# Design review: a nanobody against a Comamonas DUF2190 family protein

Target, a DUF2190 family protein from Comamonas: MSDSPAFEISPAHALARLQATANFADSGPAASTIALYDADERLLVTLTLTKPCGQIAEAGYLVLTQASGGGDMILTSGQAAIGVWATGDGQLIGRGLVTDEAGAGHFKLLGSTGTQLYAGGKAILGETRID

Starting nanobody, numbered sequentially along the chain: QVQLVESGGGSVQAGGSLRLSCAASGSISGFFAMAWFRQAPGKGREGVAVIRLKPRYADAVKGRFTISQDNAKNTLYLQMNSLKPEDTAMYYCAATTIYSPNENPFILEEYQYWGQGTQVTVSS

The two are predicted to dock like this:
Amino acid sequence: MSDSPAFEISPAHALARLQATANFADSGPAASTIALYDADERLLVTLTLTKPCGQIAEAGYLVLTQASGGGDMILTSGQAAIGVWATGDGQLIGRGLVTDEAGAGHFKLLGSTGTQLYAGGKAILGETRID
Amino acid sequence: QVQLVESGGGSVQAGGSLRLSCAASGSISGFFAMAWFRQAPGKGREGVAVIRLKPRYADAVKGRFTISQDNAKNTLYLQMNSLKPEDTAMYYCAATTIYSPNENPFILEEYQYWGQGTQVTVSS
Repeated sequence: MSDSPAFEISPAHALARLQATANFADSGPAASTIALYDADERLLVTLTLTKPCGQIAEAGYLVLTQASGGGDMILTSGQAAIGVWATGDGQLIGRGLVTDEAGAGHFKLLGSTGTQLYAGGKAILGETRID
Repeated sequence: QVQLVESGGGSVQAGGSLRLSCAASGSISGFFAMAWFRQAPGKGREGVAVIRLKPRYADAVKGRFTISQDNAKNTLYLQMNSLKPEDTAMYYCAATTIYSPNENPFILEEYQYWGQGTQVTVSS
């Protein structure tokens, strides 16, 4: 337990930190991507985001936007488990769990098959909020 | 500017065990990959074990070596059991923040940070 007061940031400062995250993700000439892997580290699909990668909502989240409304082509069938978000030139931004919209994953997938992806189909990013 | 420092090397007889540690000067949870490489005299540096999303191993060490990490201590480990003379090498810790979609996790050029190495010598 600290003997001094905790440093608390203001809501405006928190939003500025989210803008810095977005600026980092949008660095370089290409849009950032989210690579989706199964539990065996097999790459299933790469989702390309817009540039800018999303919008900061008043509630204090960066909401990510996929570039293709129809989704990205799934290269390998499997159950998505882990997402890796990287800048267009490959700098890691972050990684986290993948779930459907009902789950608590950091990256969400739309679709009636949950996180199960089928090669040749399209993967569509669900509402994904970064805080 | 991350510094990696290996320790735990030494000499053991075949069949013995050693545990290598790699202490990082900063948080290891932010790396895309952390790995152990090794280099025997007169040979190229080769991959041994890596953690990207899960532990993976070179065929020569599967079942004998276990890679793990402790994020609270910012330390990567390599538990080496059933050691063979062929495991004799300088062992290097490596890490990168650069994402790669390449299925091969042991591409040397993809690793940004390297330790100075720790020697492992296995006598018959």

All structures and binding effects here are computational predictions, with no experimental measurements behind them.

## CDR1 and CDR2 beside target R95

The first candidate makes two swaps in the starting nanobody, F32I/R52K, and is predicted to diminish binding greatly. In the parent sequence, F32 of CDR1 rests against target V84, R52 of CDR2 lies against target E41, and each has a backbone hydrogen bond with target R95. The candidate cannot be placed reliably on the target, so there are no new contacts to compare. Losing the aromatic ring, the guanidinium group or both could be responsible, and neither swap is kept.

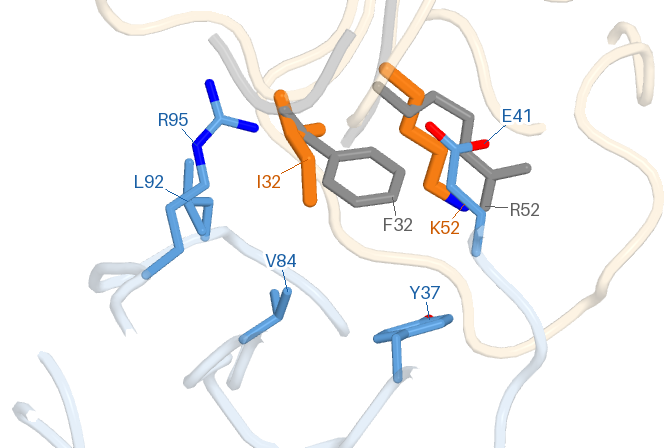
The F32I/R52K swaps, with old side chains in gray, new ones in orange, and target Y37, E41, V84, L92 and R95 in blue. In every panel, a dashed line is a polar contact in that particular model; the text counts only contacts that most of the models share.

## CDR3 along the target's strands

For T97S/Y99R, both in CDR3, the predicted effect is positive. Serine at 97 keeps the main-chain hydrogen bond with target L92 but gives up threonine's bond to target Q91. At 99, tyrosine touches target A35, Y37, V84 and A86 and hydrogen bonds to Y37. Arginine lets go of Y37, keeps the other contacts and a main-chain bond with target G90, and adds hydrogen bonds to target T33 and the backbones of T33 and V84.

Arginine plausibly fits because its aliphatic stem covers the small hydrophobic residues while its tip reaches polar partners. Elsewhere, binder L53 and S100 gain backbone hydrogen bonds to target E41 and Y37 respectively, and binder K54 loses its packing against target D40. This candidate alone cannot divide the credit between the swaps. Both enter the parent sequence.

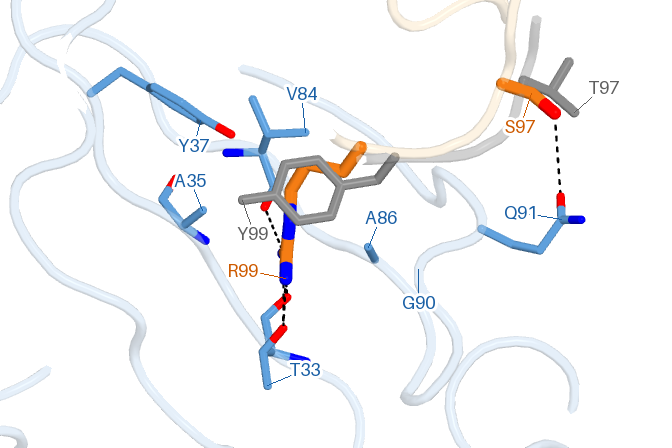
T97S/Y99R among target T33, A35, Y37, V84, A86, G90 and Q91.

R99K/S100G, in the same loop, is predicted to diminish binding sharply. It replaces the arginine that bonds to target T33 and V84, along with the serine that has a backbone bond to target Y37. No dependable bound structure emerges. Lysine offers fewer hydrogen-bonding options and glycine may loosen the loop, but either explanation is an inference. The parent sequence stays as it is.

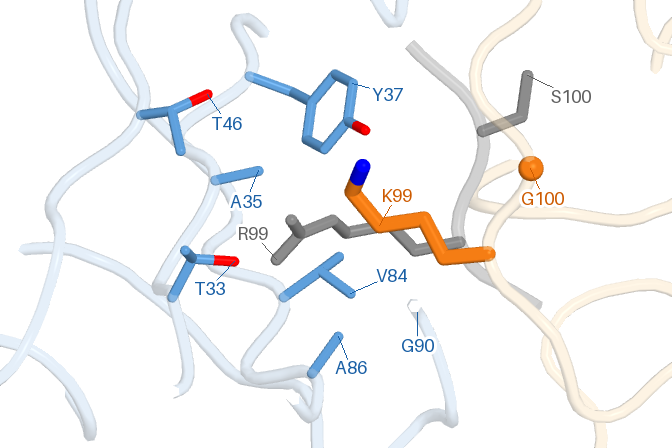
R99K/S100G with nearby target residues, including T33, Y37, V84 and G90.

## The patch around target Y37 and V84

The CDR2 swap L53F is predicted to boost binding. Leucine sits against target Y37, E41 and I82, with a backbone hydrogen bond to E41. Phenylalanine preserves all of this and also reaches target V84, so the larger ring probably covers this mostly hydrophobic surface more completely. F53 is carried forward.

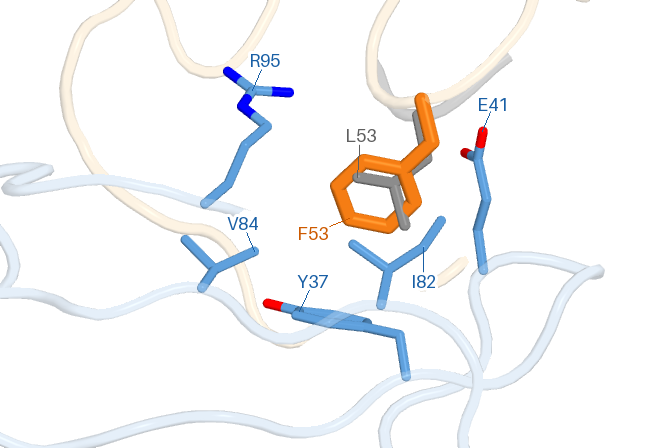
L53F beside target Y37, E41, I82, V84 and R95.

In CDR1, F32E has a strongly negative predicted effect. The backbone hydrogen bond to target R95 survives, but the ring's contact with target V84 is gone. Hydrogen bonds from binder K54 to the backbone of target A39 and from binder S100 to target Y37 also disappear. A carboxylate seems a poor substitute for a ring on this nonpolar patch, and the parent sequence retains F32.

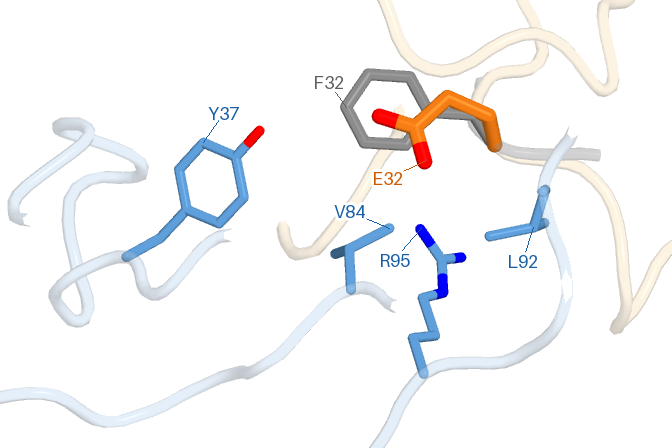
F32E with target Y37, V84, L92 and R95.

The next candidate carries S100Y in CDR3 and is predicted to diminish binding by a wide margin. Serine and tyrosine make the same backbone hydrogen bond to target Y37, and the ring adds no contact with the target. The contacts do not explain the loss, although the extra bulk might disturb the loop's shape. S100 stays.

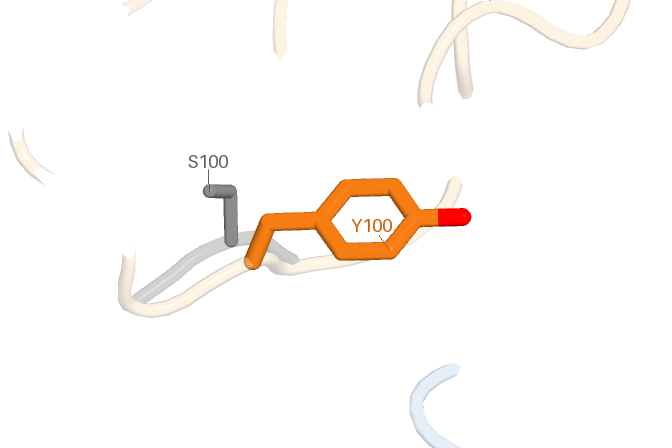
S100Y, with no target residue close enough to be drawn.

With F32W in CDR1, the predicted effect is large and negative. Tryptophan keeps phenylalanine's contacts with target V84 and R95 and extends to target Y37. Around it, binder F53 now touches target R95 and binder R99 bonds to target Y37. However, R99 loses its hydrogen bonds to target T33, and binder R52 no longer lies against target E41. The larger ring may push its neighbors out of better arrangements, which would show why an added local contact is not enough to judge a swap. It is not kept.

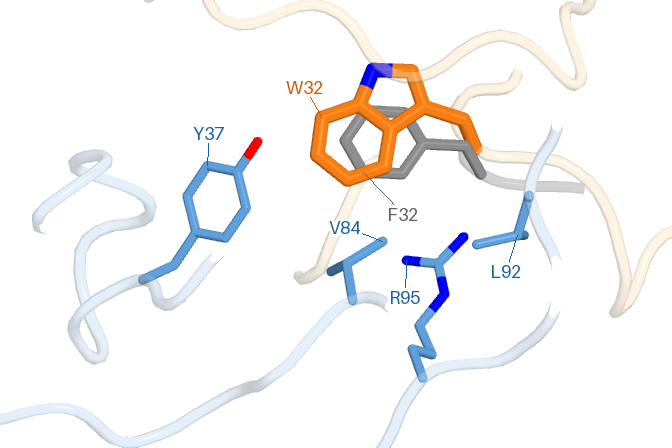
F32W next to target Y37, V84, L92 and R95.

## The target's D40 to R42 loop

E103H, farther along CDR3, is predicted to boost binding. In the parent sequence, the glutamate touches target R42 and forms a salt bridge with it. Histidine gives up the salt bridge, stays against R42, and adds contact with target E41 and a hydrogen bond to the backbone of target D40. Because D40 and E41 are both acidic, a largely neutral side chain that can donate a hydrogen bond may suit this loop better than another negative charge. H103 joins the parent sequence.

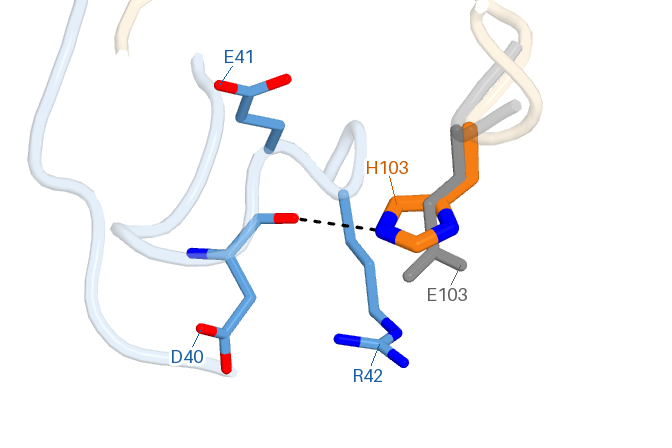
E103H at target D40, E41 and R42.

## CDR1 and CDR3 along target V84 to R95

F32E/I98L pairs a CDR1 swap with one in CDR3, and its predicted effect is strongly negative. In the current parent sequence, binder F32 touches both target Y37 and V84. Glutamate loses both, though it keeps the backbone bond to target R95 and adds a salt bridge there. Leucine at 98 retains isoleucine's contact with target Q91 but not with G90. Binder F53 gains contact with R95, while binder F31 loses its backbone bond to it. Given the earlier result for F32E, that swap could account for the decline, leaving the effect of I98L unknown. Neither is adopted.

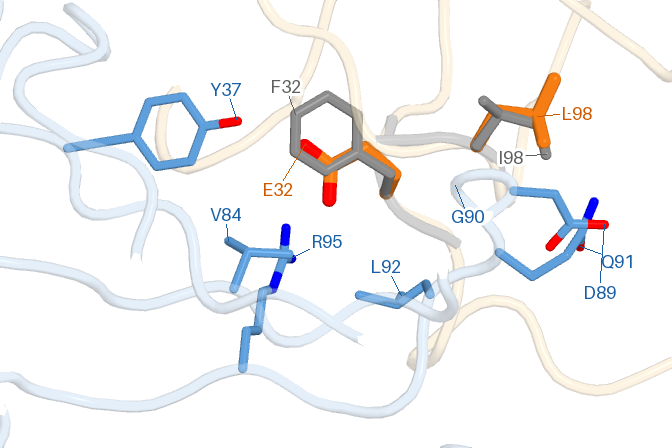
F32E/I98L with target residues including Y37, V84, G90, Q91 and R95.

The candidate F32E/R99F is predicted to diminish binding severely. Binder E32 again trades its contacts with target Y37 and V84 for a salt bridge to target R95. Phenylalanine at 99 covers target A35, Y37, V84 and A86 and keeps the main-chain bond with G90, but it cannot reproduce arginine's hydrogen bonds to T33 and V84.

The rest of CDR3 also adjusts. Binder I98 leaves target G90 and Q91, and binder P101 takes over the backbone bond to target Y37 from S100 while touching target L43. Both swaps may contribute to the loss, and the parent sequence is unchanged.

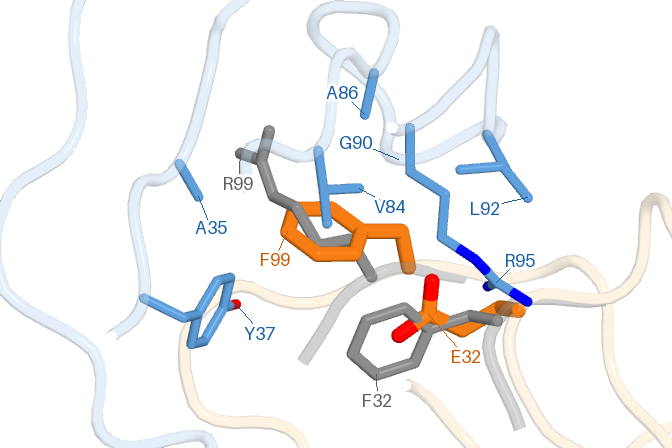
F32E/R99F among target A35, Y37, V84, A86, G90, L92 and R95.

On its own, R99K has a negative predicted effect. Lysine still lies across target A35, V84 and A86 and holds the main-chain bond with G90, but the hydrogen bonds to target T33 and V84 are absent. Binder R52 and H103 also lose their packing against target E41. Since the charge is conserved, the reach and bonding geometry of the guanidinium group appear to matter. R99 is retained.

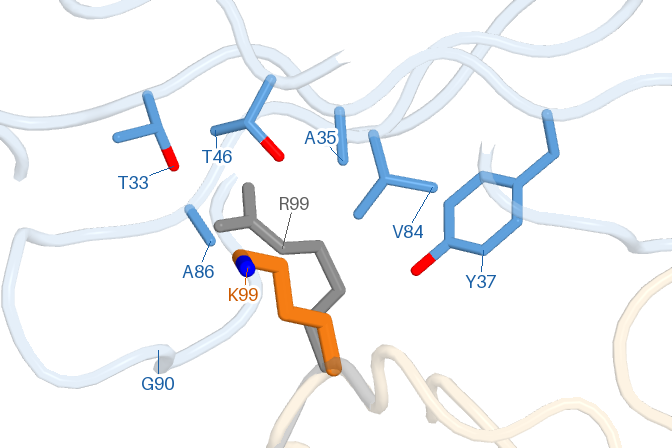
R99K with target T33, A35, Y37, T46, V84, A86 and G90.

S97T restores the starting residue at this CDR3 position and leaves predicted binding about the same. Threonine recovers the hydrogen bond to target Q91 and keeps the main-chain bond with target L92, while binder R52 loses contact with target E41. Either small hydroxyl side chain seems to serve, which suggests that T97S contributed little to the earlier paired gain. The parent sequence keeps S97.

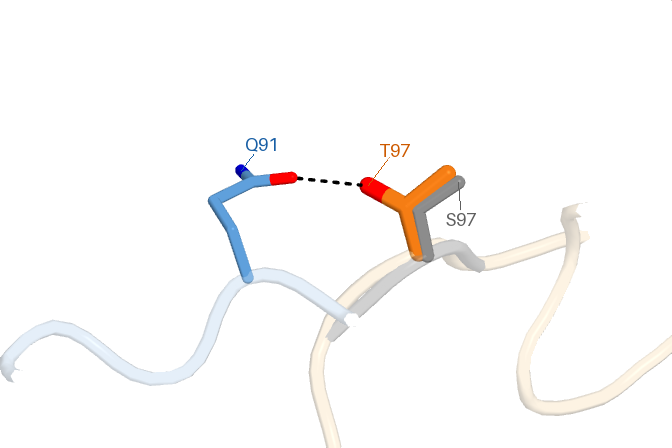
S97T beside target Q91.

Combining swaps in CDR1 and CDR3, F32V/S97G is predicted to diminish binding greatly. The parent's F32 covers target Y37 and V84, and its S97 pairs with the main chain of target L92. The candidate's position on the target is too uncertain to read contacts from. Valine may be too short for the patch and glycine may make the paired backbone too flexible, but their effects cannot be separated. Both are dropped.

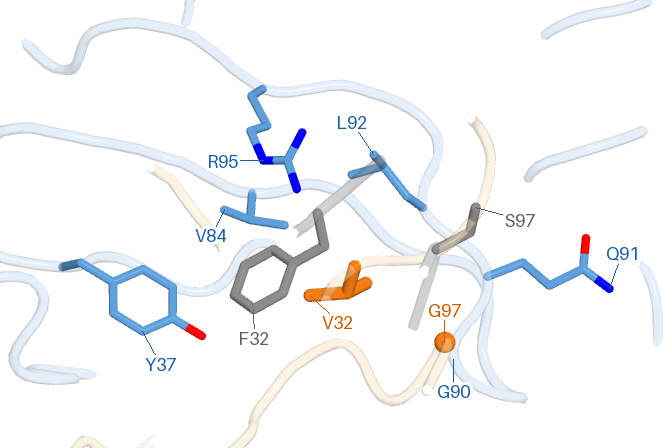
F32V/S97G with target Y37, V84, G90, Q91, L92 and R95.

R99Y returns the starting tyrosine to CDR3, with a strongly negative predicted effect. The ring contacts target A35, V84, A86 and G90, and the main-chain bond with G90 remains, but arginine's hydrogen bonds to target T33 and V84 are lost. Binder F32 also comes away from target V84, and binder R52 from target E41. Together with the neutral S97T result, this points to Y99R as the likely source of the earlier gain. Arginine stays.

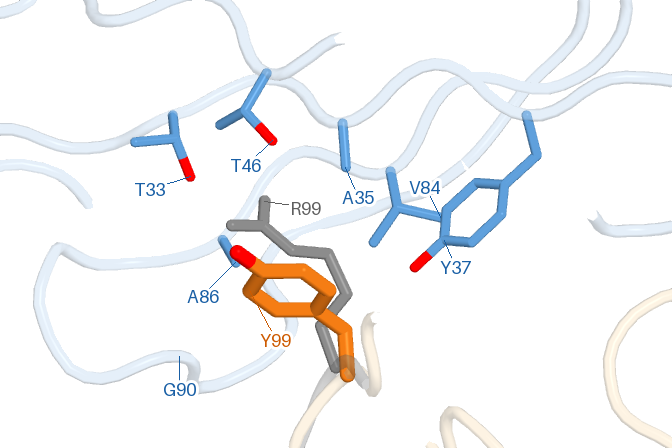
R99Y near target residues including T33, A35, V84, A86 and G90.

For F31Y in CDR1, the predicted effect is essentially neutral. Both residues engage target R95 through a backbone hydrogen bond, which may explain why the added hydroxyl matters little. Binder S97 gains a hydrogen bond to target Q91 without evident benefit, and F31 remains.

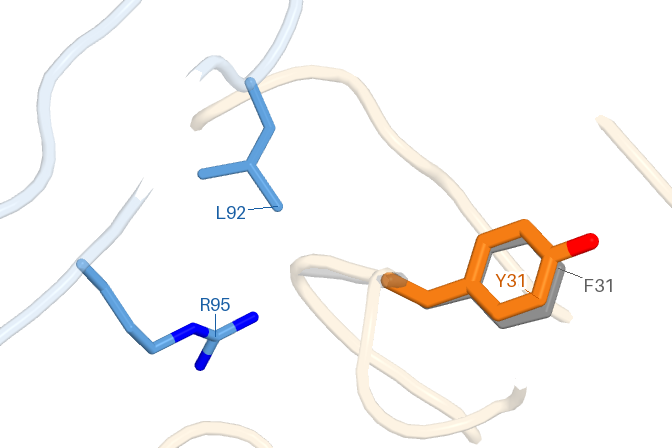
F31Y beside target L92 and R95.

## The whole interface

The best design overall carries L53F/T97S/Y99R/E103H. Together these swaps are predicted to boost binding greatly over the starting nanobody, and the interface is modelled with confidence.

Final sequence: QVQLVESGGGSVQAGGSLRLSCAASGSISGFFAMAWFRQAPGKGREGVAVIRFKPRYADAVKGRFTISQDNAKNTLYLQMNSLKPEDTAMYYCAATSIRSPNHNPFILEEYQYWGQGTQVTVSS

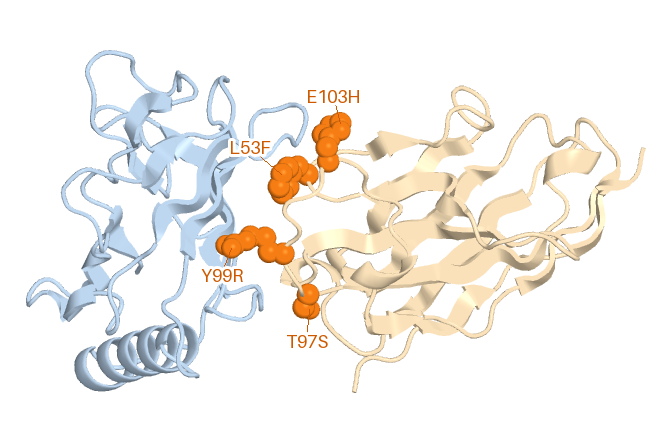
The whole final complex, with the target in pale blue, the binder in pale orange and the side chains that differ from the start as orange spheres.

The predictions favor phenylalanine at binder positions 32 and 53, together covering target Y37, I82 and V84. At binder 99 they favor arginine, which lies over target A35, V84 and A86 while hydrogen bonding to T33 and the V84 backbone. Against the target's D40 to R42 loop, histidine is preferred to glutamate at binder 103. Binder K54 and R56 form salt bridges with target D40 and E41, and binder R52 contacts target E41 and R95, though none of these three is tested alone.

Positions that engage mainly through backbone bonds can tolerate conservative changes: serine or threonine at binder 97, and phenylalanine or tyrosine at 31. That tolerance does not extend to replacing the small serine at 100 with tyrosine. The predictions also argue against glutamate or tryptophan at 32 and lysine or tyrosine at 99. Smaller aliphatic residues at 32, lysine at 52, leucine at 98, phenylalanine at 99 and glycine at 97 or 100 appear only in unfavorable pairs, so they call for caution without being individually ruled out.